Student: This antibody Fv covers a helical face and the adjoining tail of its target, a resolvase HTH domain-containing protein from unclassified Candidatus Saccharibacteria.

The target sequence is: MTIKKAIGRPPKVDMKTIYKLADALQHSSTVSDACRHANISRDTYYRYLNSEPVFKERMETAKANQYRLVSFMTLF

The starting design is: VH: QVQLVQSGAEVKKPGSSVKVSCKASGGSSSLYLVSWVRQAPGQGLEWMGGIIPSLGKTNYAQKFQGRVTITADESTSTAYMELSSLRSEDTAVYYCARLELRPGGELKGYWGRGTLVTVSS VL: DIQMTQSPSTLSASVGDRVTITCRASEGINDNLAWYQQKPGKAPKLLIYKASTLQSGVPSRFSGSRSGTEFTLTISSLQPDDFATYYCQQYYGSSATFGGGTKVEIK

Structure prediction before any mutation:
């Protein structure tokens, strides 16, 4: 699922940024460290989190991924 | 696209140990686990154990507890399985399998091609 | 360890047949059941996890279901590519157990 471009200014949050944020968050990075990794501000992160349902879903999924992986610990 | 490259076939004597490697290539850093499964000639699949490297978490099948050690080196994307006190019934193909959890929640599974370990006196 | 009793051990079928394979767990495992396909000389391939969730790229003719501790893999219309050995695996708790396998052969 892809974040659609915002009206006006070019969007700072594209699919590459979402991937970098999600990757950092799934490795238990703080929001601050995830934002640093993805080269966006915390203000931009929370703005998107509060206004973009797809973005919010992606971030919440990433934060849960460590627990989700443990549930598959013995799969394979 | 991730590929799992396992170390080559080995012939071992009873009582010795074997260490099989499993290197992931072509992949990016992801949240993942690695499992080791073996298959004796003409037989079914047998789970040996697994590791989640980022959590330092390992689980072993009771049958192999005390004989198997599973480790990982995240800097080289390589997992290892060492089986000690080898017996003839340990002759099998040893597979590594890697389950990656993508940041968006998608699961991707990969298998190595297997490593034949033959234990003969 | 949790025992997985898989049946039948061998099944002869023709292209187009509906194929059903069963695994029963010796105790409760929730939905923590996976199905694998394996062809001779090849590594297994994950088909289904969480009892009924198809892995990406698996044809929709494959389906999985659960009734209590009994789990079923169904191939709705067998294709030539489906002649293989199938294994179930429980992944509940601290260890995993495979069923004994079902070889699906051409009739």

Tutor: Every structure and binding verdict here comes from computation, not experiment. Numbering runs sequentially along each chain. Antibody residues are marked heavy or light, and unmarked residues are the target's. Each step mutates the baseline, meaning the best design so far.

Student: If the baseline acquires heavy G50->E and light S95->G, which way does binding move?

Tutor: Far downward, by prediction. Originally, heavy G50 in CDR-H2 only grazes M73, and light S95 in CDR-L3 grazes T74. The variant has no reliable placement. Glutamate may crowd a charge against the hydrophobic methionine, but the two mutations cannot be judged separately.

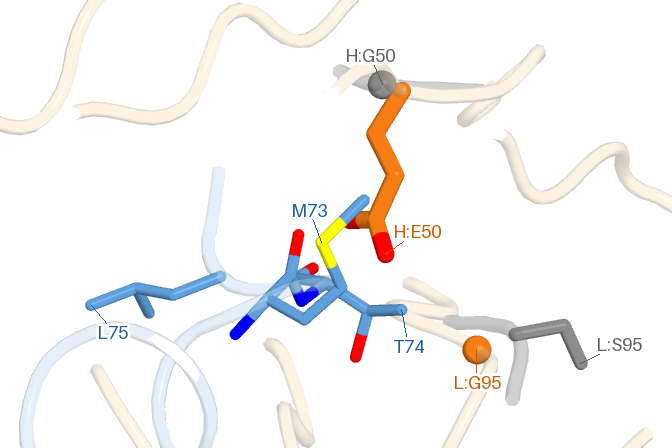
Heavy G50->E and light S95->G are overlaid on the earlier pose near M73, T74 and L75, with old side chains gray, new ones orange and target residues blue. Here and below, any dashes link polar atoms that lie close in one sampled model; a bond that most other predictions lack is treated as absent in the text.

Student: Does heavy L31->I improve the fit?

Tutor: No, predicted binding worsens. This CDR-H1 leucine rests against N65, Q66 and L69, whereas the isoleucine variant's position is uncertain. Both are hydrophobic, so branching nearer the backbone may be the problem.

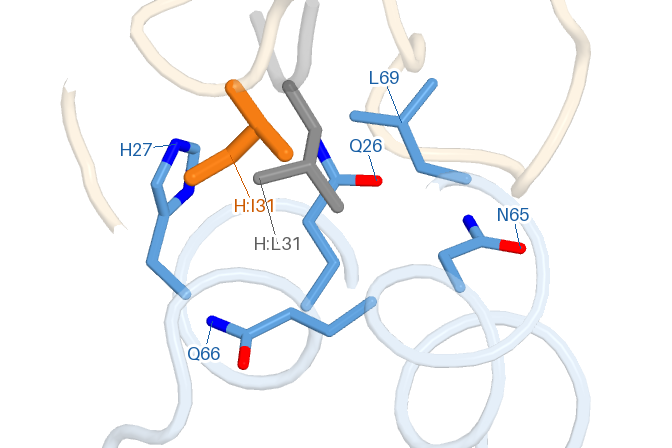
Heavy L31->I is overlaid on the earlier pose near N65, Q66 and L69.

Student: Does the heavy G105->H variant bind less well?

Tutor: Yes, less well in the model. The glycine, in CDR-H3, hydrogen-bonds to R68 through its backbone. With histidine, no dependable arrangement emerges. Perhaps that bond needs glycine's flexibility or small size.

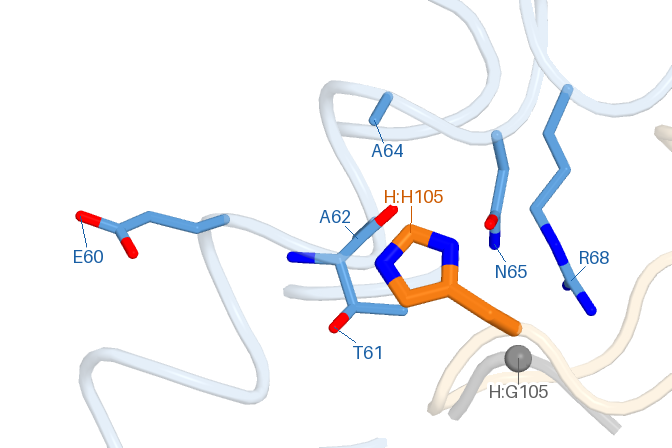
Heavy G105->H is overlaid on the earlier pose near T61, N65 and R68.

Student: Is heavy L107->I better, worse or a tie?

Tutor: A predicted tie, so the baseline stays. Either side chain at this CDR-H3 position lies against F72, which apparently accepts both shapes. Elsewhere, heavy L31 gains H27 and heavy L99 gains L75, while light F98 loses F76.

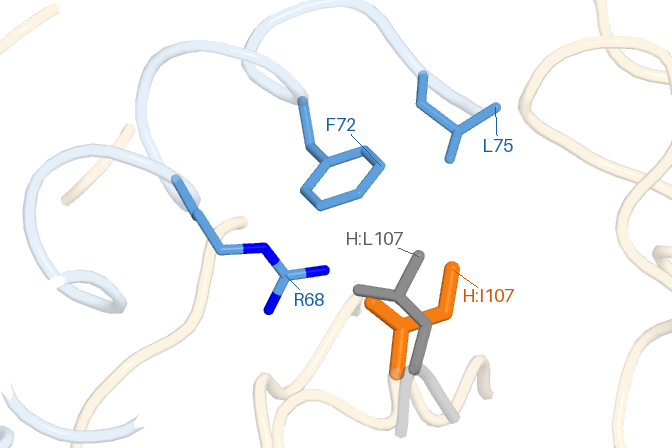
Heavy L107->I is shown with R68, F72 and L75.

Student: Would heavy G105->D be a gain or a loss?

Tutor: A predicted loss. Aspartate might seem a natural partner for R68, but the model cannot settle on a complex. Two different replacements now suggest that the backbone bond to R68 relies on glycine.

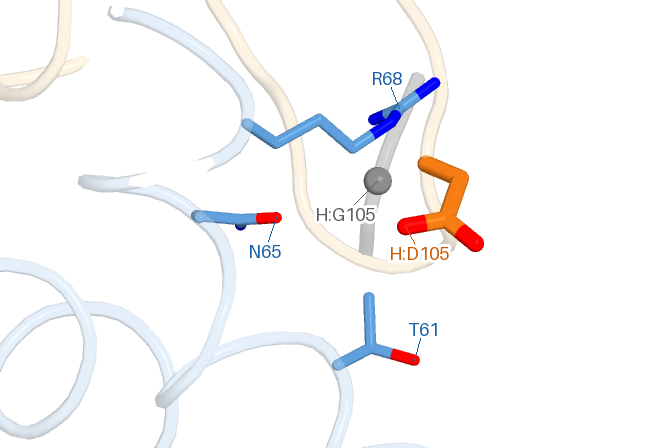
Heavy G105->D is overlaid on the earlier pose near T61, N65 and R68.

Student: Does heavy L101->R give a stronger binder, a weaker one, or no change?

Tutor: A much weaker one, as computed. The CDR-H3 leucine nestles against N65, R68 and L69, and with arginine the docking becomes doubtful. A positive charge beside R68 and the nonpolar L69 is plausibly unwelcome.

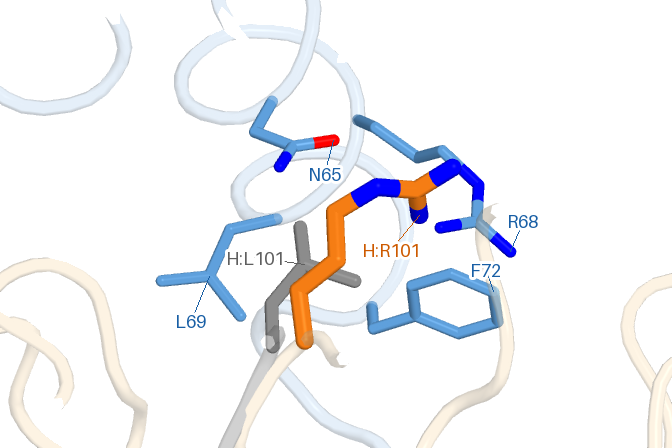
Heavy L101->R is overlaid on the earlier pose near N65, R68 and L69.

Student: Where would light Q89->P send binding?

Tutor: Downward, the model expects. This CDR-L3 glutamine touches L75 and F76 and hydrogen-bonds to the backbone of T74 and F76. Proline's side chain cannot make those bonds, which may be why no clear binding mode appears.

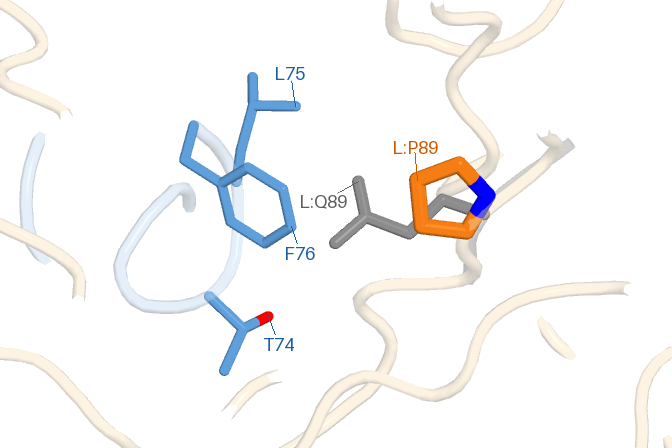
Light Q89->P is shown with T74, L75 and F76.

Student: Do heavy S28->R and heavy L99->N make a better match for the target?

Tutor: No, predicted binding worsens sharply. Heavy S28 in CDR-H1 has no lasting contact, while heavy L99 in CDR-H3 presses against F72 and F76. The variant cannot be placed reliably. Polar asparagine beside those rings is the likelier cause, though neither mutation is tested alone.

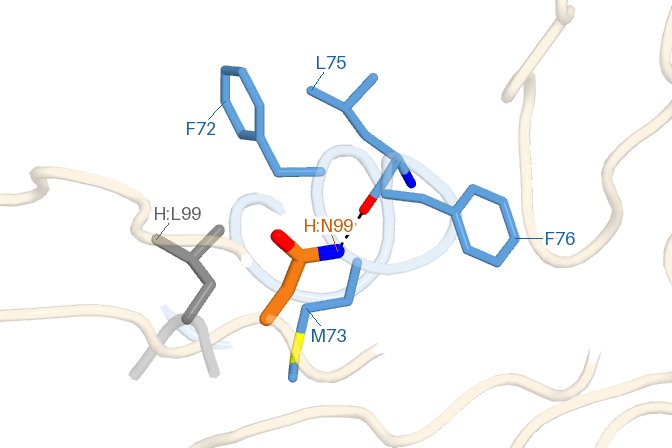
Heavy L99->N is shown with F72, M73, L75 and F76.

Student: Does heavy L101->V weaken binding?

Tutor: No, it is predicted to bind better and becomes the baseline. Valine keeps N65 and L69 but gives up R68. Meanwhile, heavy S30 gains a hydrogen bond to H27, and heavy S35 loses its packing against F76. Staying nonpolar seems to suit this site, and the new bond may help.

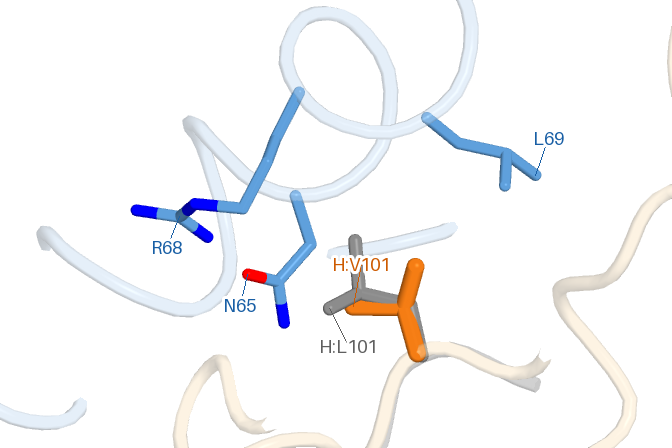
Heavy L101->V is shown with N65, R68 and L69.

Student: How would you label heavy L55->Y?

Tutor: Far worse, by prediction. This CDR-H2 leucine only brushes Q66 and V70, yet tyrosine leaves the pose unresolved. Such light contact explains little, though the ring may lack room.

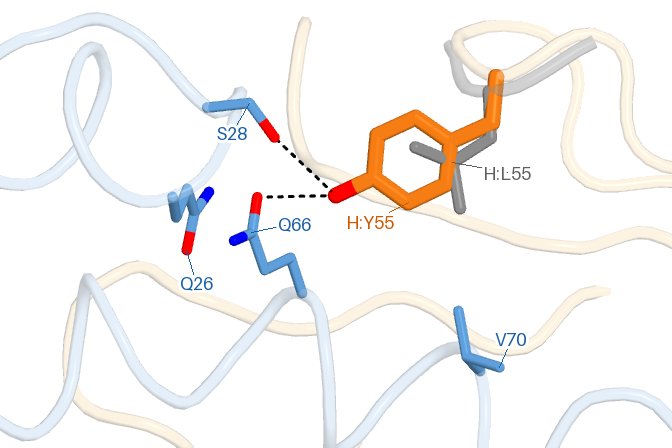
Heavy L55->Y is shown with Q26, Q66 and V70.

Student: Are heavy V101->M and light S95->E together a gain or a loss?

Tutor: A predicted gain, and both join the baseline. Methionine keeps N65 and L69 and restores contact with R68, while heavy K57 picks up V70. Light E95 just skims T74, as serine does. Methionine's flexible, uncharged reach may help, but the credit cannot be divided.

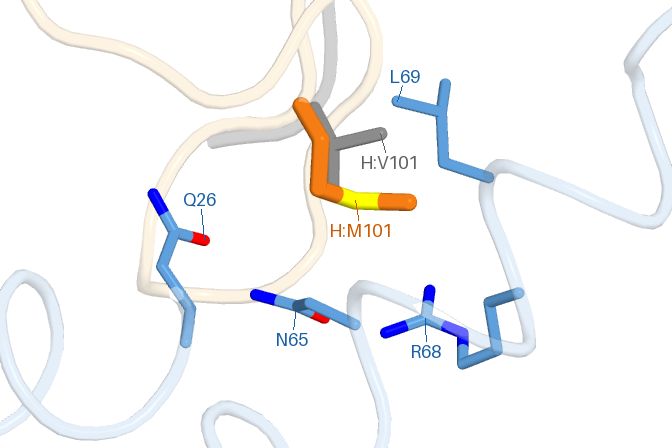
Heavy V101->M is shown with N65, R68 and L69.

Student: Stronger, weaker or unchanged with heavy G109->A?

Tutor: Essentially unchanged in the model, so it is not kept. At this CDR-H3 position, the added methyl turns a marginal touch on F76 into packing, and heavy L33 and heavy V37 also reach that ring. F76 may already be enclosed well enough.

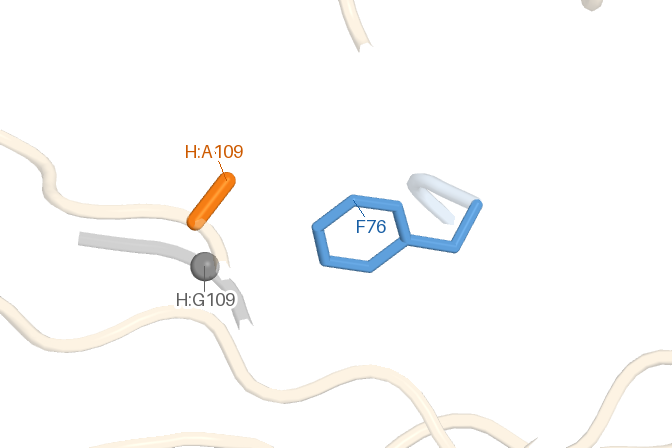
Heavy G109->A is shown with F76.

Student: Suppose the baseline takes heavy S35->M. Which way does binding go?

Tutor: Steeply downward, the model predicts. This CDR-H1 serine hydrogen-bonds to the backbone of L75. Methionine trades the hydroxyl for bulk, probably crowding the tail, and no trustworthy pose results.

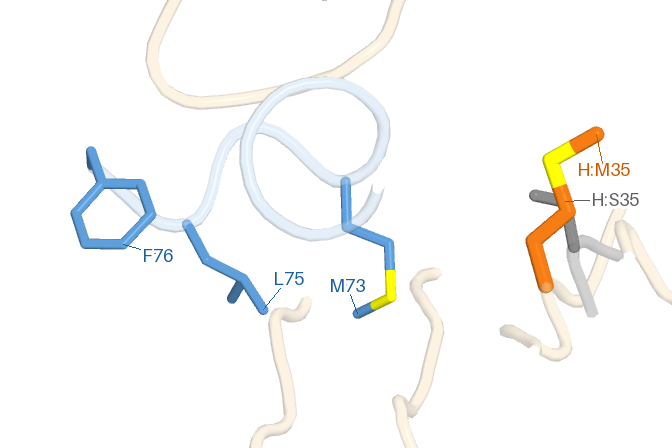
Heavy S35->M is shown with M73, L75 and F76.

Student: Does light Y91->Q improve complementarity?

Tutor: No, computed binding worsens greatly. The CDR-L3 tyrosine lies against F72, T74 and L75, and its backbone hydrogen-bonds to T74. With glutamine, the placement is uncertain. Its backbone could still offer that bond, so the missing ring is the likelier explanation.

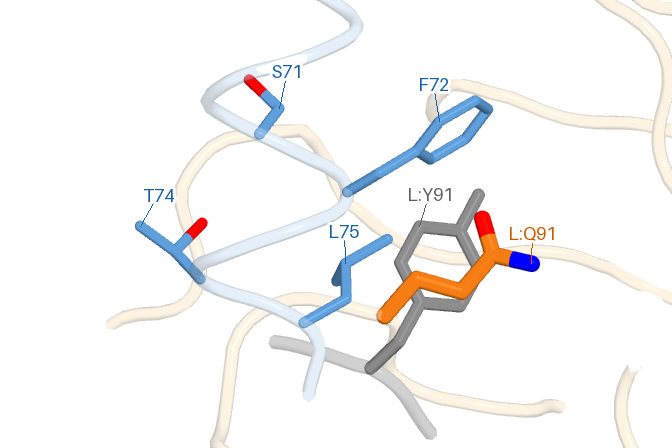
Light Y91->Q is shown with F72, T74 and L75.

Student: Does heavy N59->M bind less well than the baseline?

Tutor: Yes, less well by prediction. The CDR-H2 asparagine touches M73, and methionine touches both M73 and T74. The contacts do not explain the decline, and touching more of the target evidently guarantees nothing.

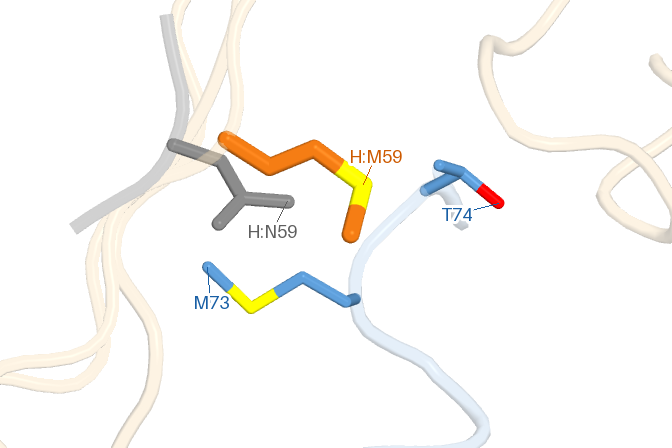
Heavy N59->M is shown with M73 and T74.

Student: Better, worse or a tie for heavy L33->F?

Tutor: Much worse, as modelled. This CDR-H1 leucine fits among L69, F72 and M73, while the phenylalanine variant finds no convincing seat. The ring is hydrophobic too, but is probably too large and rigid here.

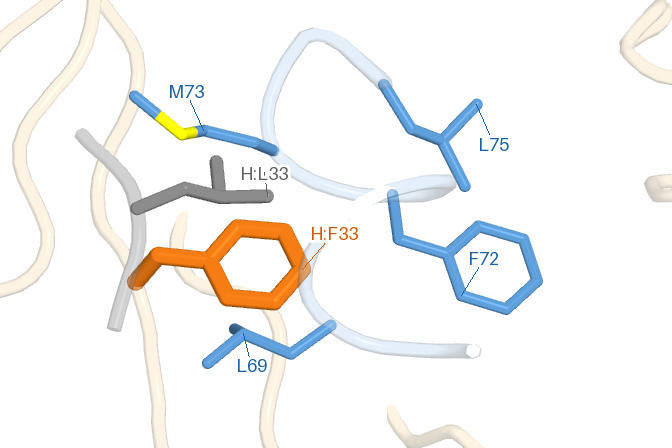
Heavy L33->F is shown with L69, F72 and M73.

Student: Would heavy I51->Y with heavy N59->Y be a gain or a loss?

Tutor: A large predicted loss. Heavy position 51 goes from grazing M73 to no consistent contact, while heavy Y59 still meets M73. Heavy I52 loses L69 and V70, and heavy L55 loses Q66. The added bulk may displace CDR-H2, though neither tyrosine can be singled out.

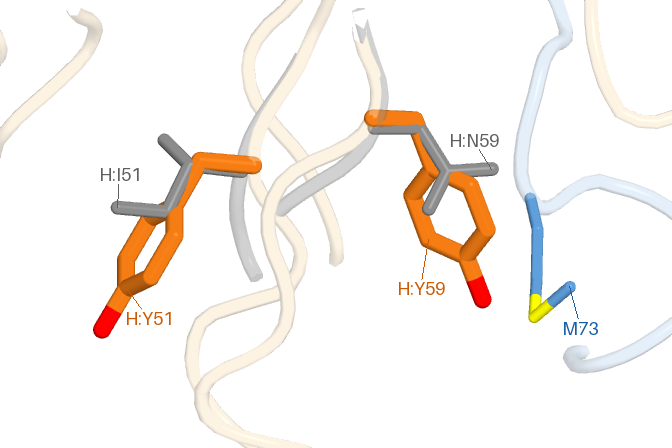
Heavy I51->Y and heavy N59->Y are shown near M73, with the old binder overlaid on the new pose.

Student: Where does heavy G104->L belong: stronger, weaker or no change?

Tutor: Stronger, by prediction, and it becomes the baseline. This CDR-H3 glycine hardly reaches T61, whereas leucine lies against R58. It presumably fills spare room beside the nonpolar stretch of the arginine side chain.

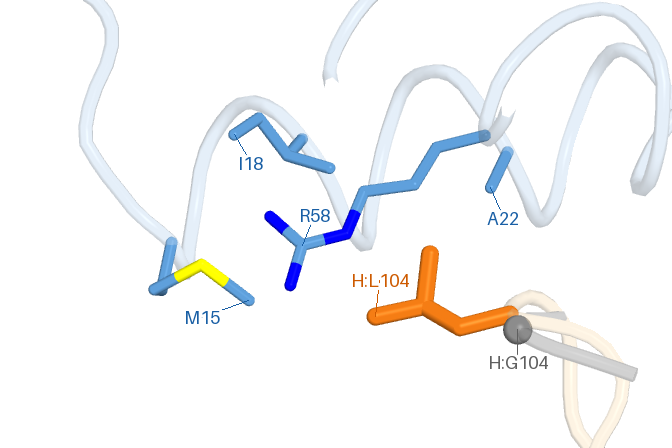
Heavy G104->L is shown with M15, I18, A22 and R58.

Student: Which design is best overall?

Tutor: That one, which is predicted to bind far better than the start. It carries heavy L101->M, heavy G104->L and light S95->E, and its modelled interface is well defined.

The final sequences are: VH: QVQLVQSGAEVKKPGSSVKVSCKASGGSSSLYLVSWVRQAPGQGLEWMGGIIPSLGKTNYAQKFQGRVTITADESTSTAYMELSSLRSEDTAVYYCARLEMRPLGELKGYWGRGTLVTVSS VL: DIQMTQSPSTLSASVGDRVTITCRASEGINDNLAWYQQKPGKAPKLLIYKASTLQSGVPSRFSGSRSGTEFTLTISSLQPDDFATYYCQQYYGSEATFGGGTKVEIK

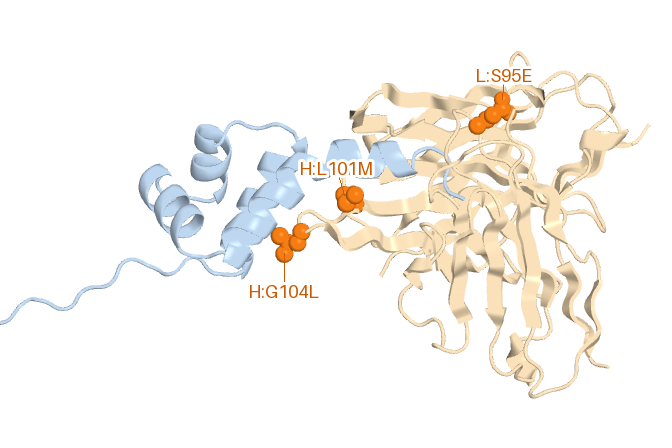
The final complex shows the target in pale blue, the binder in pale orange and the changed side chains as orange spheres.

Student: So what does this target want from a binder?

Tutor: The predictions favor a snug hydrophobic cradle for L69, F72, M73 and F76, with leucines at heavy 33 and heavy 99 and tyrosine at light 91. Heavy 107 accepts leucine or isoleucine. The tail's backbone calls for hydrogen-bonding partners, supplied by heavy S35, light Q89 and light Y36.

Along the helical face, they favor leucine at heavy 31, an uncharged nonpolar residue such as valine or methionine at heavy 101, and leucine at heavy 104 against R58. Heavy 105 is best left as glycine, with its backbone bond to R68.

They disfavor arginine at heavy 101, added bulk at heavy 33, 35, 55 or 59, and replacements that strip away the tail's hydrogen bonds or aromatic support.